Nanobody edits against ClpS

The target was the ATP-dependent Clp protease adapter protein ClpS from Cyanobacteriota.

Target sequence: MSVETIEKRSTTRKIAPRYRVLLHNDDFNTMEYVVETLLKTVSSLTQPQAVSIMMEAHNSGLALVITCAQEHAEFYCETLNNHGLTSTIEPEE

Starting nanobody (numbered sequentially, not by an antibody scheme): DVQLVESGGGLVQPGGSLRLSCAASGRTSSIRTMGWFRQAPGKEREFIGAINWGNGRTYYALSEKGRFTISRDNSKNTLYLQMNSLRPEDTAVYYCAAATVPYTTSADSYDYWGQGTLVTVSS

Predicted complex (target, then binder):
């Protein structure tokens, strides 16, 4: 995708909120398990993307998995947590 | 409608401990997450940690280094924050909050808020 130029503007519109799905570092799961779980949970991710997300969570403590509609974000987040990873969500704005 | 009432704040010396409580009442069946925030004077409200109300799993802000522990008592619909090894920089108003979405760290996603309880850490 091309890089978009973002102007600093304040706008008001009525749109459904989007949520960021975040992955936190943990000390118990292998890197392989984290990558596999991300790929299984969020089918739109490629293997290189899942590896990059896992590495960022490991190195920085927190990584963005995906930004999406609220219902999907809740599903992804709950599924990741049910598989033993630590995931949270927050509104994009 | 959900009401949240914090208690347990006060003055404590550096290195001390304090336990905050938050009693939830009203239409609590919609609550998916309960959590703690704090706001020091002149600063933005800061997420501390939260608990998934359905399964009891806790999660904490990245900056939290293990001095604070979140727990709950389901029979009393009460959330707790145990704070140990308190430092002067922990001085703030502490807020209990509840959300109808799971696993959120963003204040904007929390629908219900208590009035806050002041914690002062000073000699």

All structures and binding changes here are a model's predictions, computed rather than measured.

1. For Tyr103→Phe and Asp108→Glu, both in the binder's CDR3, the model predicted poorer binding than for the starting design, which stayed the parent. Tyr103 had rested against target Cys77, Glu78 and Asn81 and shared a backbone hydrogen bond with target Ile89, while Asp108 only grazed target Pro91. The variant had no reliable pose, so the cost could have come from the missing hydroxyl, the longer acid or both.

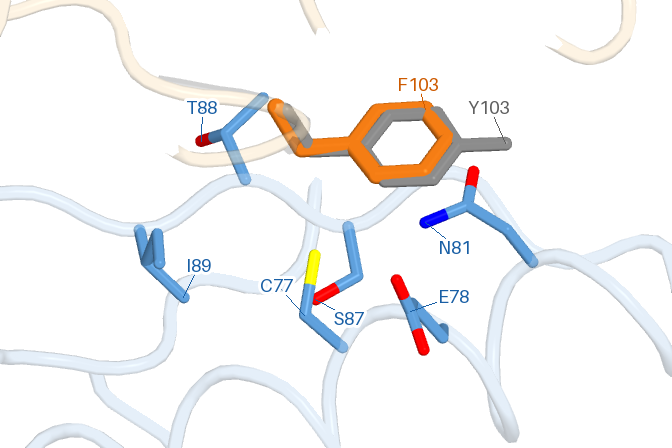
Binder Tyr103→Phe, old side chain gray and new one orange, with target Cys77, Glu78, Asn81 and Ile89 in blue. Throughout, dashed lines are the polar contacts of just the one model drawn; the description keeps to bonds found in a majority of the models.

2. With Val101→Arg and Tyr103→Arg in CDR3, interaction with the target was predicted to be disfavoured, and the parent was kept. Val101 had lain against target Glu74 and Tyr103 against target Glu78. Arginines could in principle pair with those acids, but no convincing complex emerged. Charge may have been a poor exchange for close packing.

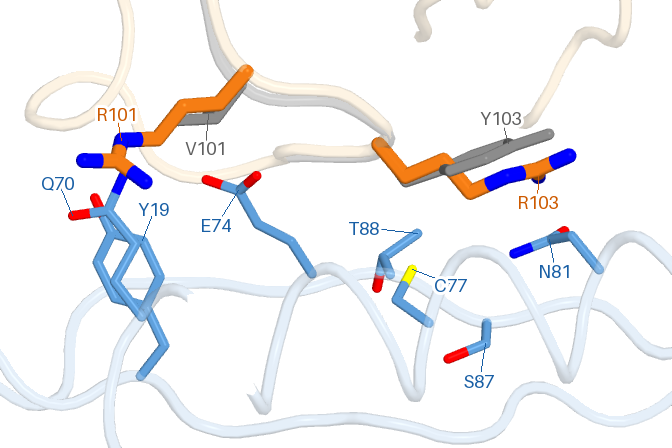
Val101→Arg and Tyr103→Arg laid onto the parent's pose, near target Tyr19, Glu74, Cys77 and Asn81.

3. The CDR3 variant Pro102→Tyr was predicted to associate less readily than the parent and was dropped. Proline had sat against the target helix at Glu74 and Glu78. The variant's placement was uncertain; a large aromatic ring may have been hard to fit between loop and helix.

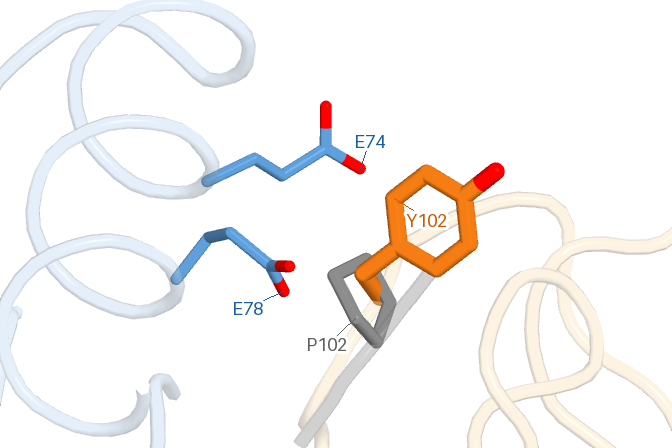
Pro102→Tyr beside target Glu74 and Glu78.

4. Model output for Ser106→Leu in CDR3 indicated impaired binding, so the parent stood. Serine had fitted against target Glu90 and Pro91, and the leucine variant could not be placed reliably. A small polar residue plausibly suited this partly charged strand better than a bulky hydrophobic one.

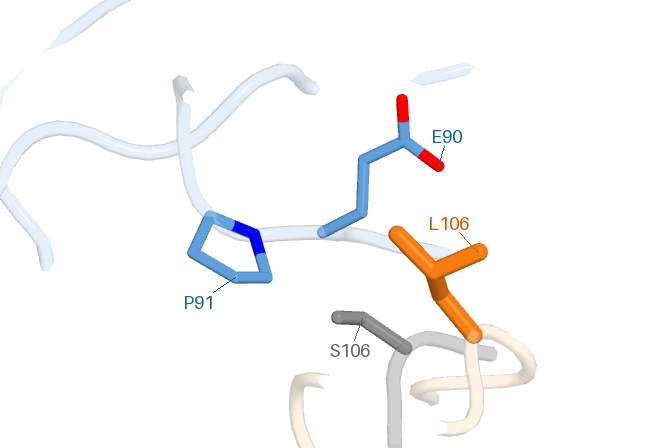
Ser106→Leu beside target Glu90 and Pro91.

5. With Arg32→Tyr in CDR1 and Tyr103→Leu in CDR3, the computed interaction was less favourable, and neither edit was kept. The first removed the charge behind a salt bridge to target Glu78, and the second removed the ring lying on target Cys77, Glu78 and Asn81. Either loss could have mattered, and no dependable pose distinguished them.

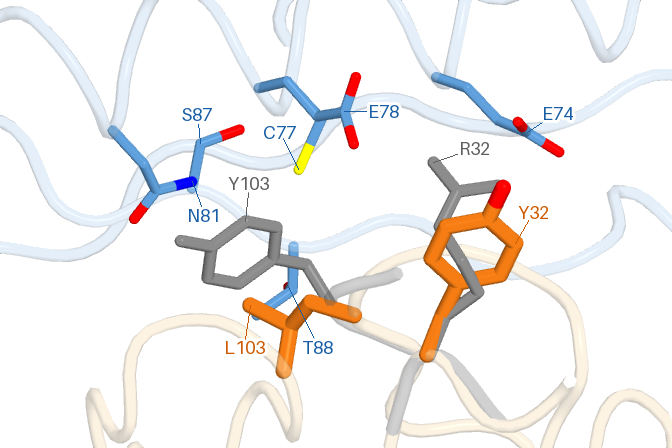
Arg32→Tyr and Tyr103→Leu laid onto the parent's pose, near target Glu74, Cys77, Glu78 and Asn81.

6. The CDR3 variant Ser109→Trp was expected to bind less readily than the parent and was set aside. The serine had been hydrogen-bonded to target Tyr19. Tryptophan probably could not reproduce that bond in the same space, although its own contacts remained unresolved.

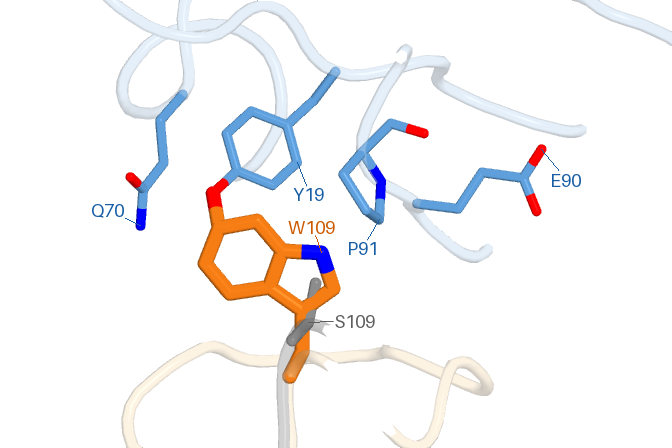
Ser109→Trp with target Tyr19, Gln70, Glu90 and Pro91.

7. For Tyr103→Phe and Thr105→Gln, the model predicted weaker binding, leaving the parent unchanged. Both CDR3 residues had formed main-chain hydrogen bonds with target Ile89, and Thr105 also leaned on target Thr88. The variant lacked a clear pose. Threonine's β-branch favours an extended backbone, so glutamine may have loosened the pairing, but the phenylalanine, shared with step 1, was also suspect.

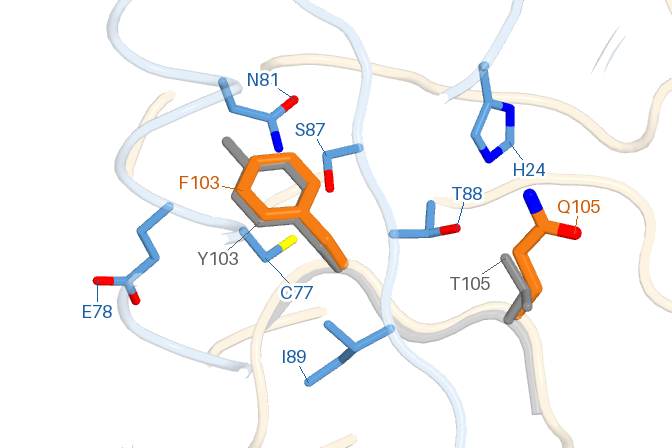
Tyr103→Phe and Thr105→Gln with target Cys77, Glu78, Asn81, Thr88 and Ile89.

8. With Pro102→Ile in CDR3, interaction with the target was predicted to be favoured, and the variant became the parent. Ile102 still lay against target Glu74 and added a backbone hydrogen bond to it, plausibly through the amide NH that proline lacks. Tyrosine had offered that NH too in step 3, so the smaller, branched side chain probably mattered as well. Elsewhere, binder Asn55 and Arg57 gained hydrogen bonds to target Glu78 and Asn82 respectively, and binder Val101 reached target Tyr19. In exchange, the binder lost Arg32's salt bridge to target Glu78, Thr104's hydrogen bond to the target Ile89 backbone and Ser106's contact with target Glu90.

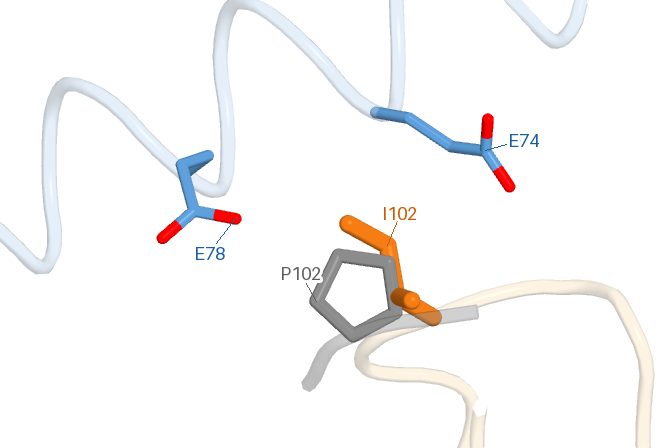
Pro102→Ile beside target Glu74 and Glu78.

9. The CDR3 variant with Tyr103→His and Thr105→Trp was predicted to associate far less readily than the new parent and was discarded. In that parent, Tyr103 had a hydrogen bond to target Glu78 on top of its earlier contacts, and Thr105 rested on target Thr88. No trustworthy pose resulted. Histidine may have covered too little of the helix, or tryptophan may have crowded the strand.

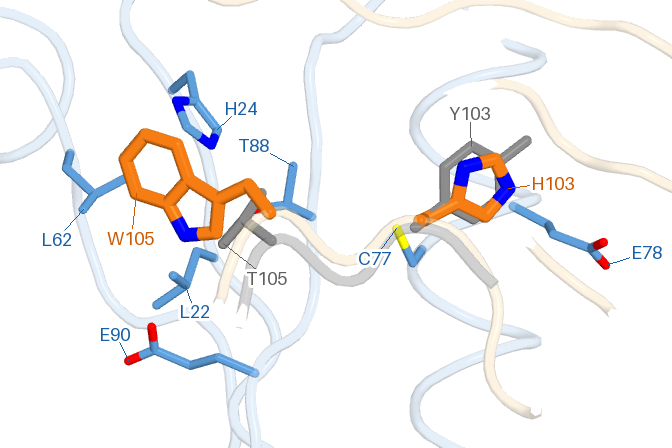
Tyr103→His and Thr105→Trp with target His24, Cys77, Glu78, Thr88 and Glu90.

10. Model output for Asn52→Ser in CDR2 and Ser109→Val in CDR3 indicated greatly impaired binding, and the parent was retained. Asn52 had only brushed target Glu78, and Ser109 by now made just glancing contact with target Tyr19 and Pro91. These marginal contacts did not explain so large a drop, and the variant had no reliable pose.

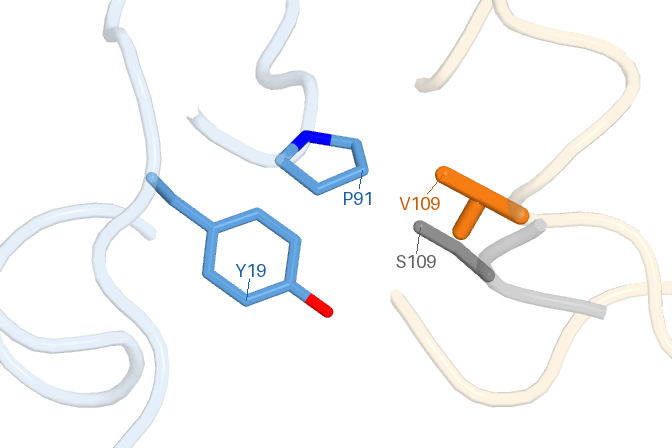
Ser109→Val beside target Tyr19 and Pro91.

11. With Thr105→Trp and Asp108→Glu in CDR3, the modelled interaction was strongly disfavoured, and both edits were dropped. Thr105 had touched target Thr88, whereas Asp108 had no stable partner. That made tryptophan's bulk a plausible cause, as in step 9, but the pose was uncertain and neither edit was tested alone.

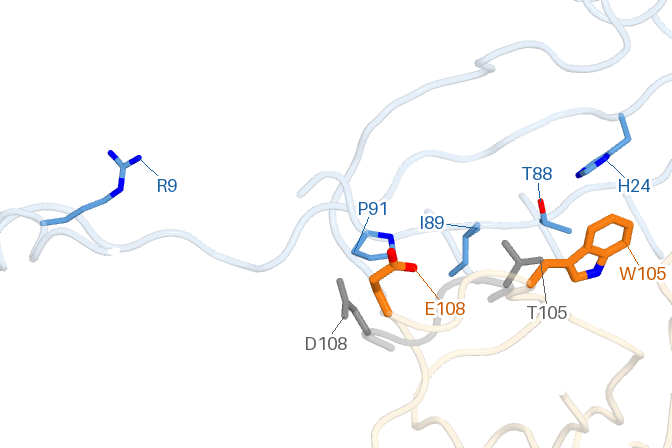
Thr105→Trp and Asp108→Glu with target His24, Thr88, Ile89 and Pro91.

12. The CDR3 variant with Val101→Ile and Thr104→Ile was predicted to associate more readily than the parent and replaced it. Val101 had contacted target Tyr19, and the longer Ile101 also reached target Gln70 and Glu74. Thr104 had merely skimmed target Ile89, Glu90 and Pro91, whereas Ile104 settled against target Tyr19 and Ile89. Binder Ile102 also gained contact with target Glu78. Both edits kept the β-branch while adding nonpolar surface, and together they probably covered the hydrophobic patch around target Tyr19 more fully.

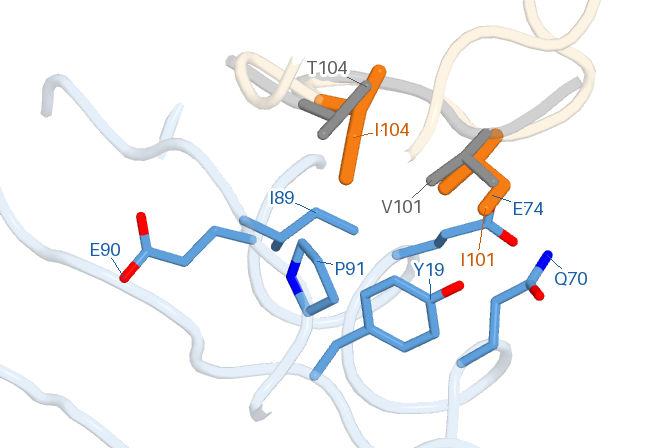
Val101→Ile and Thr104→Ile with target Tyr19, Gln70, Glu74 and Ile89.

13. For Ile101→His and Thr105→Met in CDR3, the model predicted much poorer binding, so the parent stood. Ile101 had spanned target Tyr19, Gln70 and Glu74, with Thr105 against target Thr88. The variant could not be positioned with confidence. Each edit removed a β-branched residue, which may have disturbed both packing and loop shape.

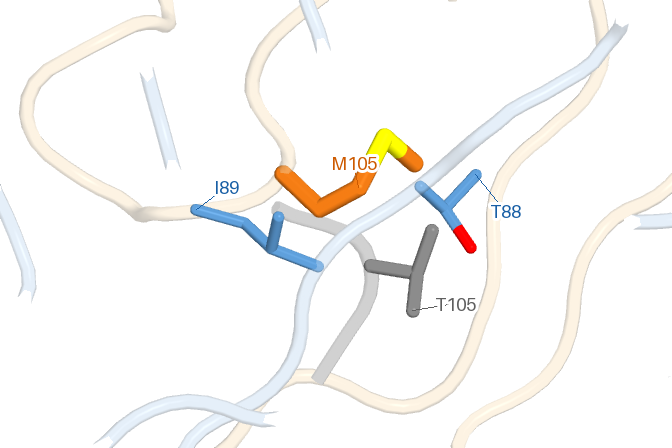
Thr105→Met beside target Thr88 and Ile89.

14. With Ile31→Thr in CDR1 and Asp108→Thr in CDR3, the computed interaction was more favourable, and both edits passed into the parent. Binder position 31 had no lasting target contact before or after, and position 108 went from none to a light touch on target Pro91. Nearby, binder Ile104 gained contact with target Glu90, and binder Thr105 recovered its backbone hydrogen bond with target Ile89. Removing a negative charge near an acidic surface may have let the loop settle, though a contribution from Thr31 could not be excluded.

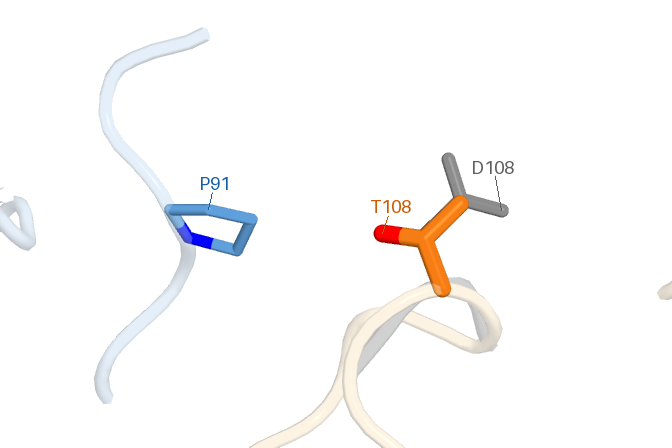
Asp108→Thr beside target Pro91.

15. The CDR3 variant with Ile101→Arg and Tyr103→Arg was expected to bind far less readily than the parent and was not kept. The replaced residues had together covered target Tyr19 and the helix from Gln70 to Asn81. As in step 2, no credible pose emerged, suggesting that this surface needed shape-matched packing despite its glutamates.

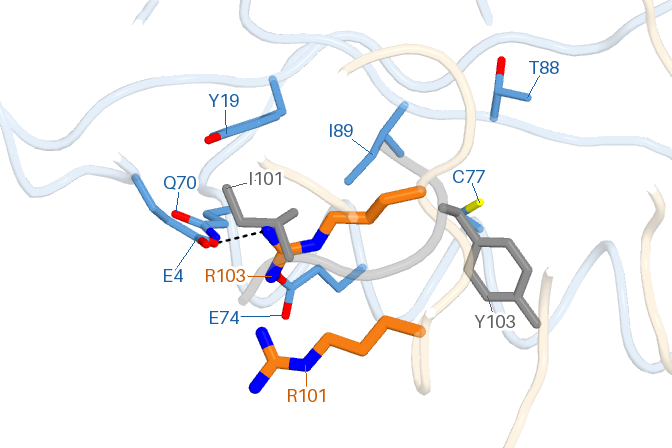
Ile101→Arg and Tyr103→Arg with target Tyr19, Gln70, Glu74, Cys77 and Ile89.

16. Model output for Arg57→Asn in CDR2 and Tyr103→Arg in CDR3 indicated severely impaired binding, and the parent remained. Arg57 had lain along target Asn81 and hydrogen-bonded to target Asn82, while Tyr103 also met Asn81. The new contacts were unresolved. Asparagine may have been too short to reach, but losing the tyrosine ring could also have accounted for the result.

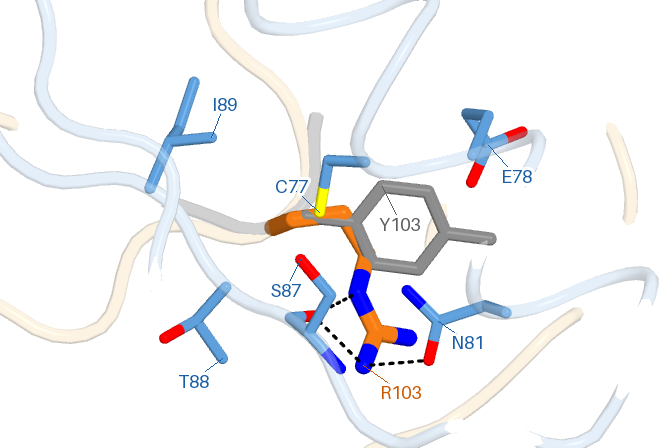
Tyr103→Arg with target Cys77, Glu78, Asn81 and Ile89.

17. With Arg32→Lys in CDR1 and the CDR3 reversion Ile102→Pro, interaction was predicted to be disfavoured, and the parent was kept. Arg32 had by now formed a salt bridge with target Glu74, whereas Lys32 found no steady partner despite its like charge. Pro102 still touched target Glu74 but lacked the backbone hydrogen bond and the contact with target Glu78. The hydrogen bonds from binder Asn55 and Arg57 to target Glu78 and Asn82 also disappeared, and binder Ile101 left target Gln70. This undid several gains of step 8, implicating proline without clearing lysine.

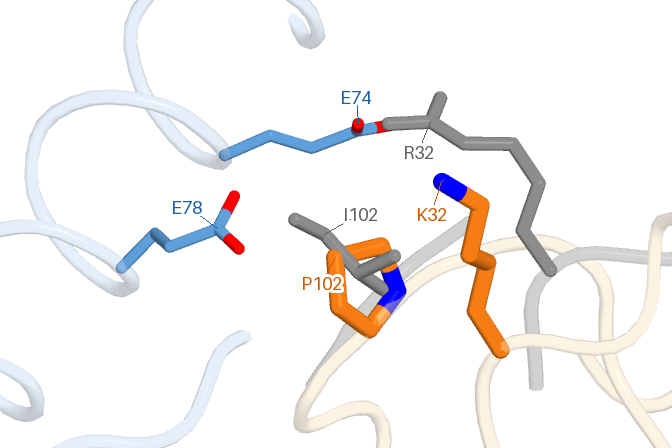
Arg32→Lys and Ile102→Pro beside target Glu74 and Glu78.

18. The CDR2 variant with Arg57→Tyr and Tyr59→Arg was predicted to associate much less readily than the parent and was dropped. Arg57 had engaged target Asn81 and Asn82, and Tyr59 had rested on target Thr88. The swap preserved net charge yet gave no dependable pose, suggesting that it mattered where the flexible hydrogen-bond donor and the ring each sat.

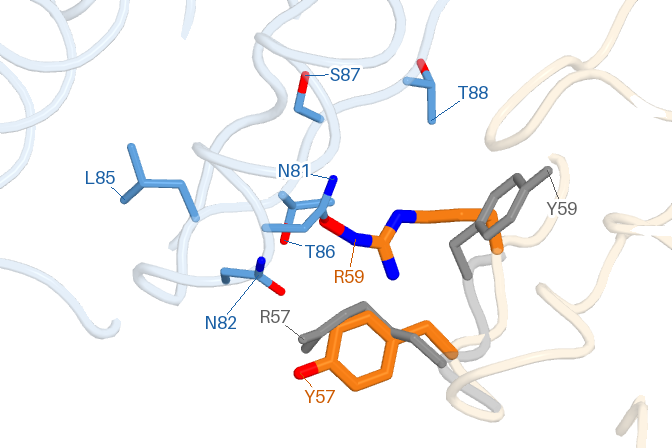
Arg57→Tyr and Tyr59→Arg with target Asn81, Asn82, Thr86 and Thr88.

19. For Thr100→Leu and Ser109→Val in CDR3, the model predicted far weaker binding, and neither edit was kept. Thr100 had grazed target Glu74, while Leu100 made no consistent contact. Val109 sat more firmly on target Pro91 than serine had, but binder Asn55 lost its hydrogen bond to target Glu78 and binder Ile104 left target Glu90. A local gain may have come with a shift of the wider interface. The valine, shared with step 10, was suspect but never isolated.

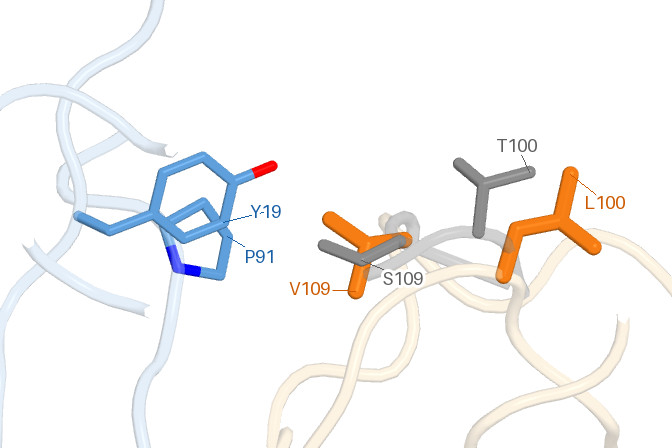
Thr100→Leu and Ser109→Val with target Tyr19 and Pro91.

The best design came from step 14 and carried Ile31→Thr, Val101→Ile, Pro102→Ile, Thr104→Ile and Asp108→Thr. It was predicted to bind far better than the starting nanobody, with a confidently modelled interface.

Final sequence: DVQLVESGGGLVQPGGSLRLSCAASGRTSSTRTMGWFRQAPGKEREFIGAINWGNGRTYYALSEKGRFTISRDNSKNTLYLQMNSLRPEDTAVYYCAAATIIYITSATSYDYWGQGTLVTVSS

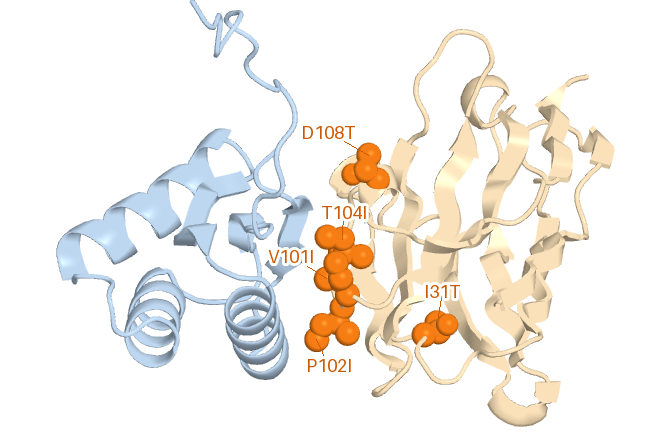
The whole final complex, with ClpS pale blue, the nanobody pale orange and side chains that differ from the start as orange spheres.

The predictions favoured a binder whose CDR3 residues 101 to 106 bridged the target's Gln70–Asn82 helix, its Tyr19 and its Thr88–Pro91 strand. Branched aliphatic side chains suited binder positions 101, 102 and 104, with the backbone at 102 free to bond to target Glu74. Binder Tyr103 supplied a ring against the helix and, with the compact Thr105, paired with the backbone of target Ile89. Small, uncharged polar residues were preferred at binder positions 106, 108 and 109. Around this core, the binder's Arg32, Asn55 and Arg57 made polar contacts with target Glu74, Glu78 and Asn82 respectively, and its Tyr59 covered target Thr88.

On the binder, the predictions argued against proline or tyrosine at 102 and bulky residues at 106 or 109. On the less direct evidence of paired edits, they also disfavoured replacing Tyr103, enlarging Thr105, placing valine at 109, exchanging Arg57 with Tyr59, and trading the packing at 101 and 103 for positive charge.